Interviewer: How does an antibody grip a surface where hydrophobic strand residues lie among charges of both signs, next to a polar loop? That is the problem at this site on the growth inhibitor PemK from Hyphomicrobiales.

The target sequence is: MKRGDVVIVAAQGEHGKPRPALVVQNDLIDDVDTTLVCLITTSTEISAAFRLAVAPNASNGLVDHSHVMLDKTTMVLRRKCRAVVGRLSDAQMADVDLRLAFVLGLGG

The starting antibody Fv is: VH: QVQLVQSGAEVKKPGSSVKVSCKASGGDFSIYQYSWVRQAPGQGLEYLGYIYPVMGKDRYNQKFKGRVTITADKSTSTAYMELSSLRSEDTAVYYCARVEFDPGILDPVFYWGQGTMVTVSS VL: DVVMTQSPLSLPVTLGQPASISCRSSQSLFGSDGETYLYWFQQRPGQSPRRLIYKASNRDSGVPDRFSGSGSGTDFTLKISRVEAEDVGVYYCMQGLTTIFTFGQGTKLEIK

Backbone model:
């Protein structure tokens, strides 16, 4: 599991469904039992410059037009990542980097 | 080892339906995509659609105008394809394929079943 | 719908000679993510399909280096530098830009 992978994160509780998420943790941080992800949603209710639109295709494993929620980075246990279903391109991850830096206030 | 074992050959009359099974072994059944592709005798490959059980999603080739239904049964690790309102041109070998992402090549790989011959004859 | 058109549909080749198969799509296969979603499959007689090339030019694991893919946009080519007896079969291009894949008609490669 590497930065840029699209993973399915296991849900807790009876109403939580497994959800796609983008791994954003630096690959050099690999000796911990957690990783950082951004959840991926098909919801159109939230309009924000911090959400990356992703068209589904053979490489990313997504089924619907989706958005990576770069304003909602969360920590998950690595063993709760049930599957790597795809990956975003290097060009898309460069865009992710810029948006995460903005969201986190990096570089002013 | 990934194995996909499909149900046996079927002979059907026009207007009826057929349901082909694809029993998967190896890995967690629900986390992979299961695609269906057919091949009429002496002709090319035609993609029917897929199911993605872990996401609860299925998608279909519009050419079939709702005649195809693809389902999955997690308890038996089996995917199904049902084709209704059969016509003689539906005579084909029907393949299931498990599609899983390979992080080594950054693209999906395909594992194919042996194929199921469906013959539609009047 | 993305239509994939192959030529030739029949390709008799002498052992040891090169072969070239063309594929054209009805729309660009260049994705908004910067990748090109064109794939090549080989189907040997009596066998299930096998992928040879992914994303236009990358050889799959275990595919001999005599196979190469090239092209961009709407025009793509599969080349076999020296045809061997085991290369007999039907070759398909496929688009993966949409979640419902579409195949070309196939090119039947035969040894003459």

Designer: It has to cover the nonpolar patches while finding partners for the polar groups around them. Every structure and outcome here is computed, with nothing measured. Antibody residues carry VH or VL and are numbered sequentially along each chain; residues without a prefix are PemK's. Each round starts from the template, the best design so far.

Interviewer: The first round pairs VH D28A in CDR-H1 with VH Y52F in CDR-H2. What happens?

Designer: The predicted effect is strongly negative, so the starting design remains the template. There, VH D28 forms a salt bridge with R82, and VH Y52 rests against V63 and V85. The variant cannot be placed reliably, so its contacts are unknown. Losing the charge, the hydroxyl or both could be responsible.

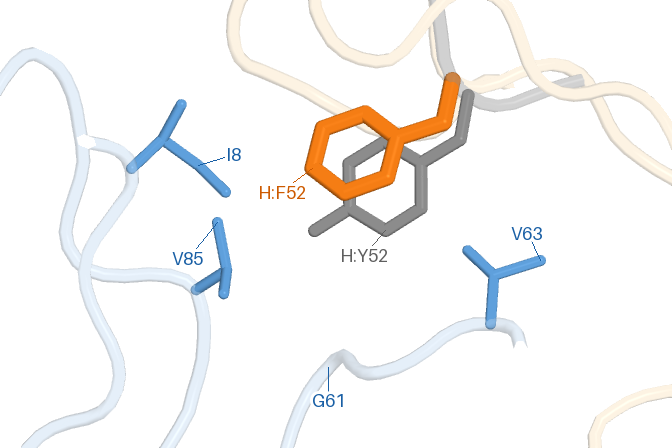
VH Y52F near target I8, G61, V63 and V85, with the old side chain gray, the new one orange and target residues blue. Each close-up shows one of several predicted models, with close polar atoms joined by dashes; the text goes by what most predictions agree on, which may be fewer bonds.

Interviewer: What about VL D33S in CDR-L1?

Designer: It scores far below the template and is dropped. The aspartate hydrogen-bonds to N57, makes a backbone hydrogen bond with S89, and lies against S89 and Q92. Serine yields no dependable pose. Being shorter and neutral, it probably cannot maintain that network.

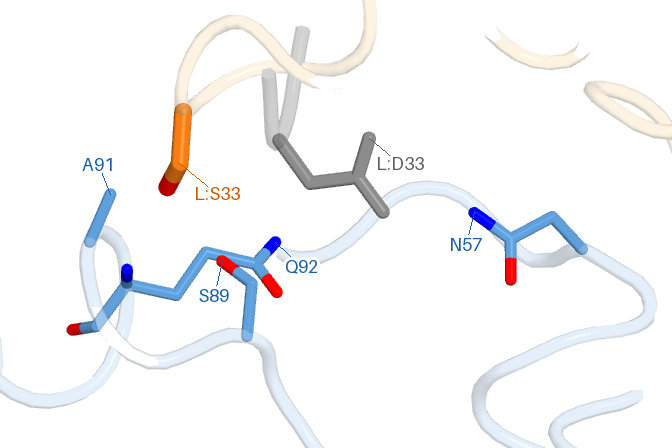
VL D33S with target N57, S89, A91 and Q92.

Interviewer: And VH K57V in CDR-H2?

Designer: That mutation is predicted to impair binding, so lysine stays. Lysine suits this spot because it can both lean on V63 and form a salt bridge with D64. The valine variant's placement is uncertain, but valine has no charge to offer D64, which plausibly explains the loss.

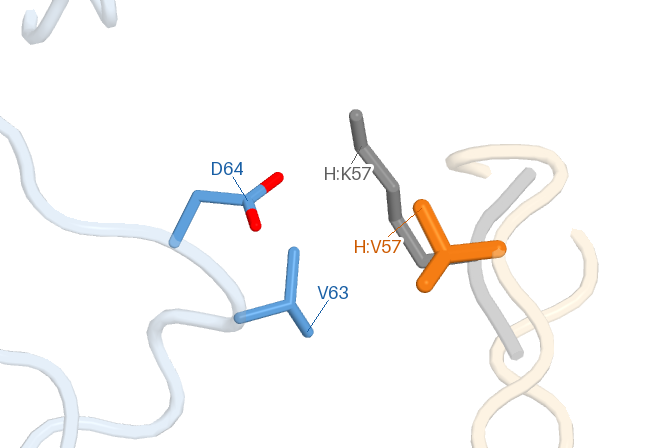
VH K57V beside target V63 and D64.

Interviewer: In the same loop, what does VH V54I do?

Designer: It is expected to enhance affinity, and it joins the template. Valine touches the strand residue I8, while isoleucine keeps that contact and also reaches R82. Next door, VH M55 gains contact with V85. The extra carbon seems to fill spare room at the interface.

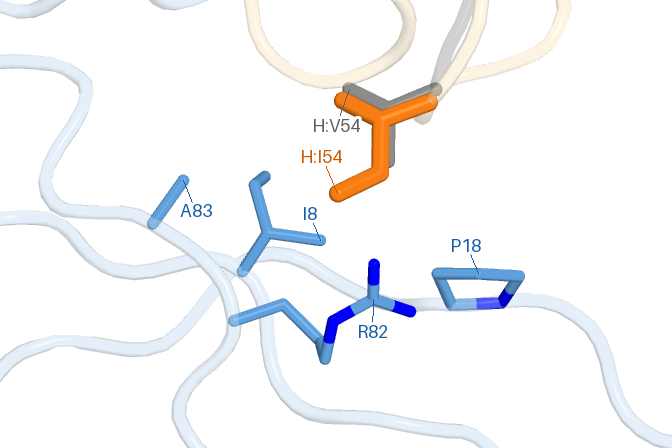
VH V54I among target I8, P18, R82 and A83.

Interviewer: How do VH F101L in CDR-H3 and VL T99Y in CDR-L3 fare together?

Designer: The pair scores far below the template, and neither is kept. VH F101 lies along the strand from V84 through R87, and VL T99 touches P56 and V63. No trustworthy complex emerges for the variant. Leucine may cover the strand poorly, or tyrosine may crowd the loop, but this round cannot separate the two.

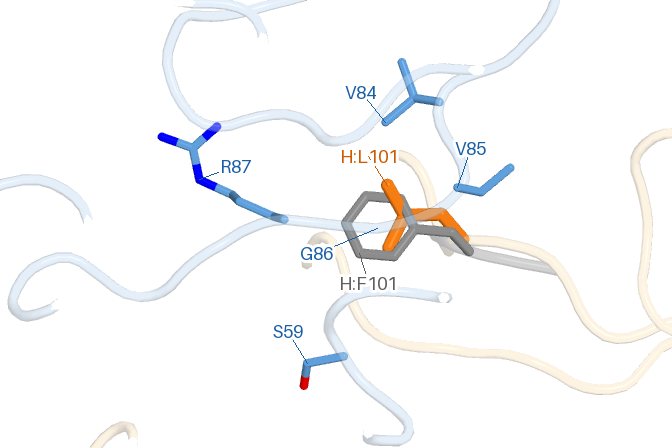
VH F101L with target S59, V84, V85, G86 and R87.

Interviewer: Back in CDR-H2, what comes of VH M55D?

Designer: Binding is predicted to be severely impaired, so methionine remains. It nestles against I8, V63 and V85, all hydrophobic. The aspartate variant has no reliable pose. A carboxylate there would presumably have to shed water without gaining a polar partner.

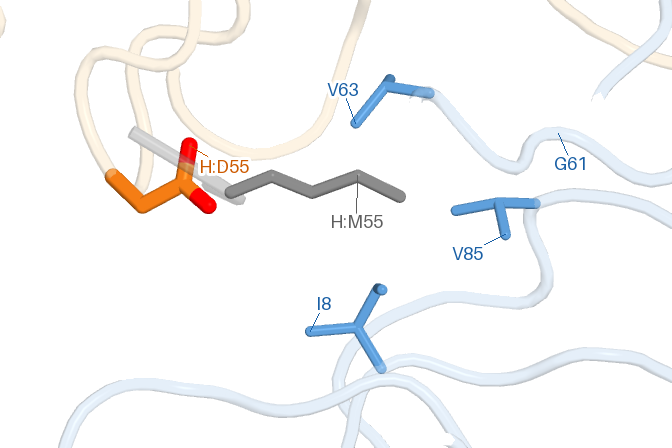
VH M55D, laid onto the earlier design's pose, with target I8, G61, V63 and V85.

Interviewer: What is the result for VH P103R in CDR-H3?

Designer: The predicted effect is positive, and this becomes the template. Proline has no consistent contact with PemK, whereas arginine lies against K2 and forms a salt bridge with D5. It also comes near the like-charged R87, a cost the new pairing apparently outweighs. Meanwhile V63 gains contact with VH R59 and loses it with VH M55 and VL T99.

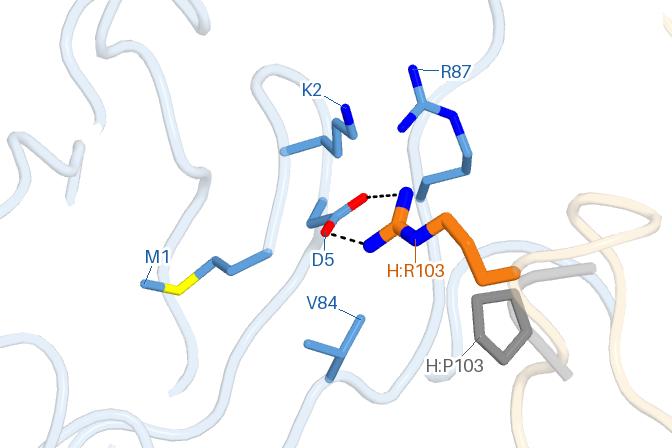
VH P103R with target M1, K2, D5, V84 and R87.

Interviewer: And VH R103K at that same position?

Designer: Lysine scores below arginine, which stays. It touches V84 but gives up the K2 contact and the D5 salt bridge. Positive charge alone therefore seems insufficient, and arginine's longer reach and broad guanidinium group may be what engage D5.

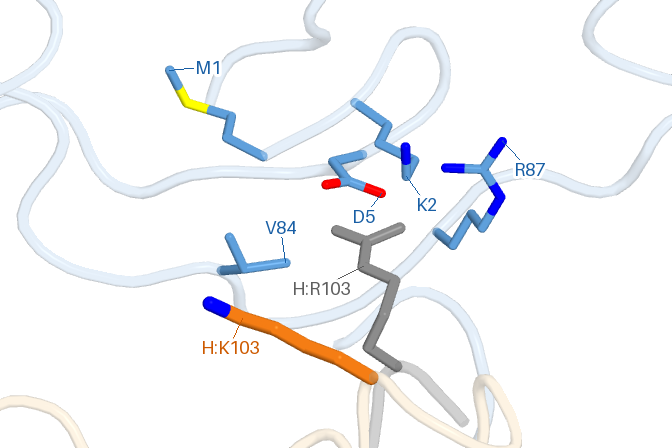
VH R103K with target M1, K2, D5, V84 and R87.

Interviewer: How does VH Y52K in CDR-H2 compare with the template?

Designer: It is predicted to improve binding and is carried forward. In the template going into this round, tyrosine touches V85. Lysine instead lies against V63 and hydrogen-bonds to the backbone of G61, while VH M55 trades V85 for V63. A flexible chain with a donor at its tip appears to suit this loop. The phenylalanine tried earlier has no such donor, though its accompanying mutation clouds the comparison.

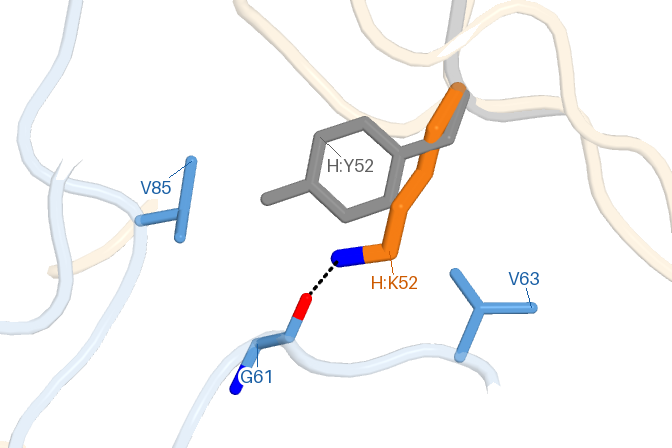
VH Y52K near target G61, V63 and V85.

Interviewer: What about VL K55Y in CDR-L2?

Designer: It is expected to reduce affinity sharply, so the template stands. Both side chains hydrogen-bond to S59, so that contact does not explain the result. Elsewhere, VH Y50 loses V63, and VH F101 exchanges V84 for S59. The bulky ring or the missing charge may disturb how the Fv sits.

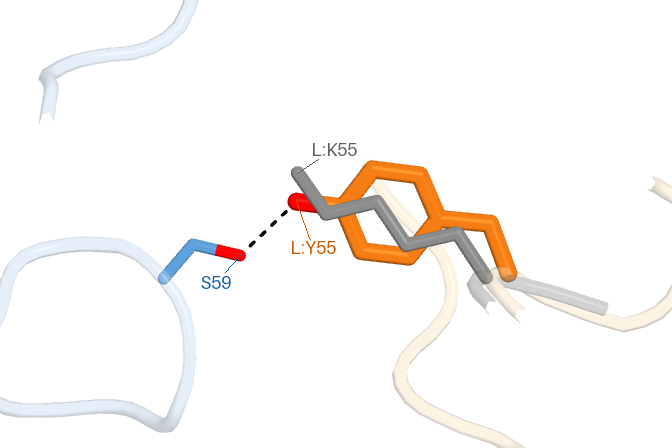
VL K55Y beside target S59.

Interviewer: Returning to CDR-L1, what does VL D33E do?

Designer: The predicted effect is negative, and aspartate is retained. Glutamate keeps the hydrogen bonds with N57 and S89 and the packing against S89 and Q92, so the contacts leave the loss unexplained. Taken with the serine result, it suggests that the position prefers a carboxylate at aspartate's particular length.

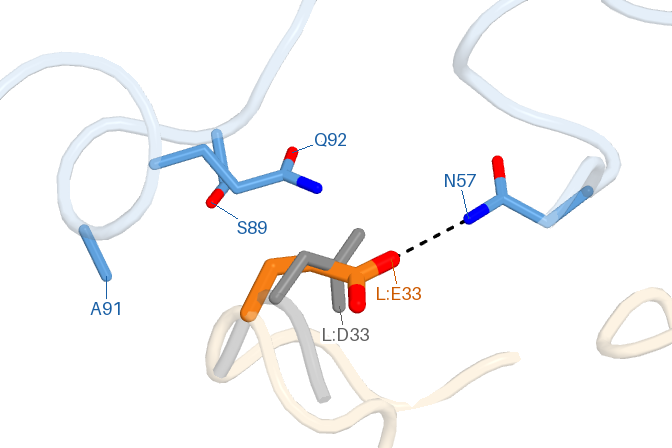
VL D33E with target N57, S89, A91 and Q92.

Interviewer: What happens with VH G104S in CDR-H3 plus VL G34K in CDR-L1?

Designer: Together they score above the template, and both are adopted. Neither glycine has a persistent target contact. VH S104 has none either, while VL K34 reaches A91 in a helix. In addition, VH P108 picks up S59 and VL T99 picks up N57. The new packing may help, and replacing glycines may stiffen the loops, but neither mutation can take the credit alone.

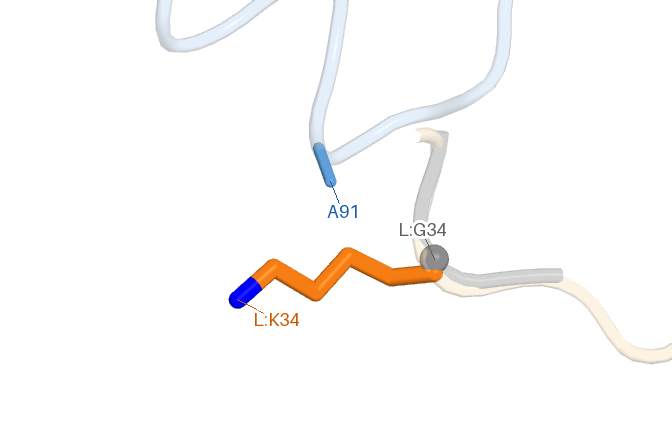
VL G34K beside target A91.

Interviewer: And VH D107L in CDR-H3?

Designer: That is predicted to impair binding greatly, and it is set aside. In the template, the aspartate hydrogen-bonds to S59. Leucine only grazes that serine, and the contacts just gained by VH P108 and VL T99 disappear, although VH S30 gains a hydrogen bond to R82. The aspartate probably helps hold CDR-H3 against the target's polar loop.

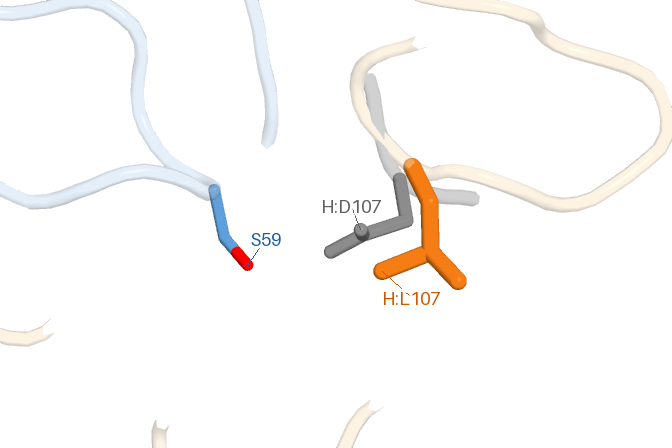
VH D107L beside target S59.

Interviewer: Where does VH I54F in CDR-H2 rank?

Designer: It scores below the template, so isoleucine stays. Phenylalanine keeps I8 and R82 and adds P18, so the contacts alone do not account for the drop. Since isoleucine also outranks valine, the spot seems to favor an intermediate size, with a rigid ring perhaps fitting awkwardly.

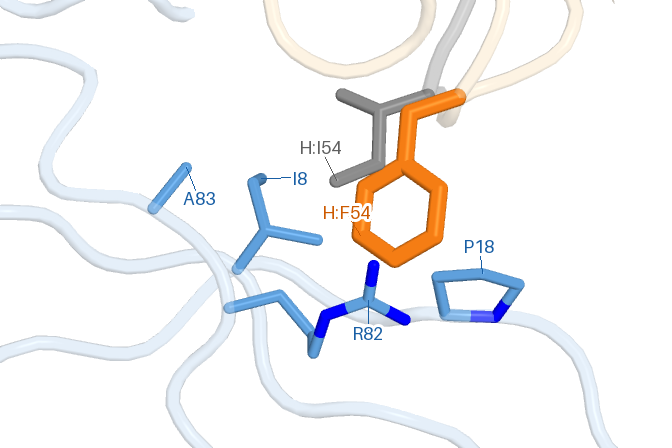
VH I54F among target I8, P18, R82 and A83.

Interviewer: What does VL G96V do in CDR-L3?

Designer: It is expected to reduce affinity and is not kept. Glycine makes a backbone-to-backbone hydrogen bond with A58, which valine replaces with simple packing. VL Y39 also loses A58, VL T99 loses N57, and VH P108 loses S59. A branched side chain likely prevents the backbones from approaching closely.

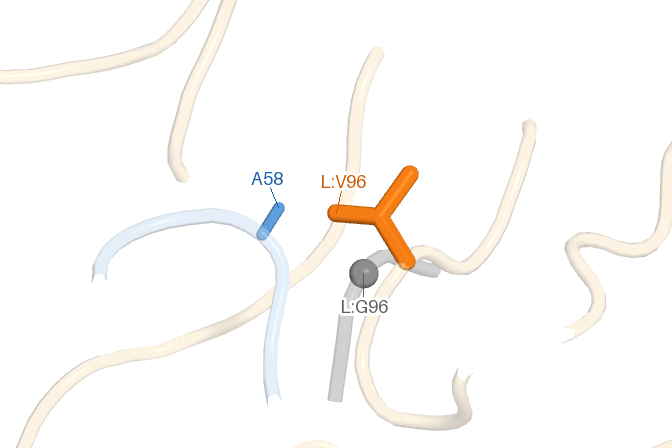
VL G96V beside target A58.

Interviewer: Which design ranks highest overall?

Designer: The one carrying VH Y52K, VH V54I, VH P103R, VH G104S and VL G34K. It scores far above the start, and its interface is predicted with confidence.

Its sequence is: VH: QVQLVQSGAEVKKPGSSVKVSCKASGGDFSIYQYSWVRQAPGQGLEYLGYIKPIMGKDRYNQKFKGRVTITADKSTSTAYMELSSLRSEDTAVYYCARVEFDRSILDPVFYWGQGTMVTVSS VL: DVVMTQSPLSLPVTLGQPASISCRSSQSLFGSDKETYLYWFQQRPGQSPRRLIYKASNRDSGVPDRFSGSGSGTDFTLKISRVEAEDVGVYYCMQGLTTIFTFGQGTKLEIK

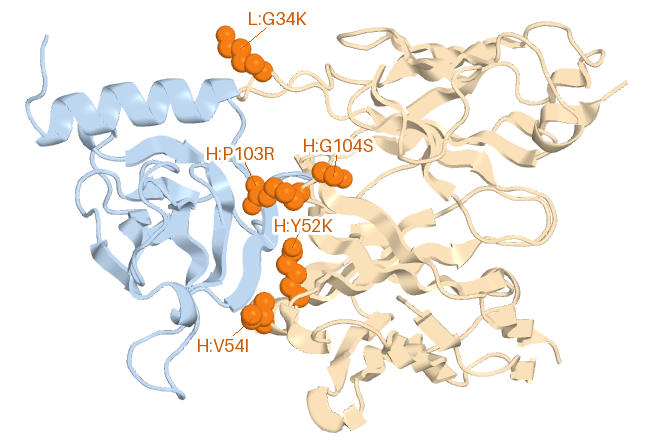
The whole final complex, with the target pale blue, the binder pale orange and side chains that differ from the start as orange spheres.

Interviewer: So what does this target want from a binder?

Designer: Over the strands, the predictions favor well-fitted hydrophobic side chains: VH I54 and VH M55 against I8, and probably the ring of VH F101 along V84 to R87. Around these they favor long basic residues that reach specific partners, with VH K52 at the G61 backbone, VH K57 and VH R59 at D64, and VH R103 at D5.

At the loop from N57 to S59, they favor close hydrogen bonding through the short carboxylates of VL D33 and VH D107, the amine of VL K55, and the unobstructed backbone of VL G96. They disfavor putting a carboxylate on the hydrophobic patch, swapping polar partners for nonpolar ones, and adding rings at VH position 54 or VL position 55. Even swaps that preserve charge rank lower at VH position 103 and VL position 33, so length and shape appear to matter alongside charge.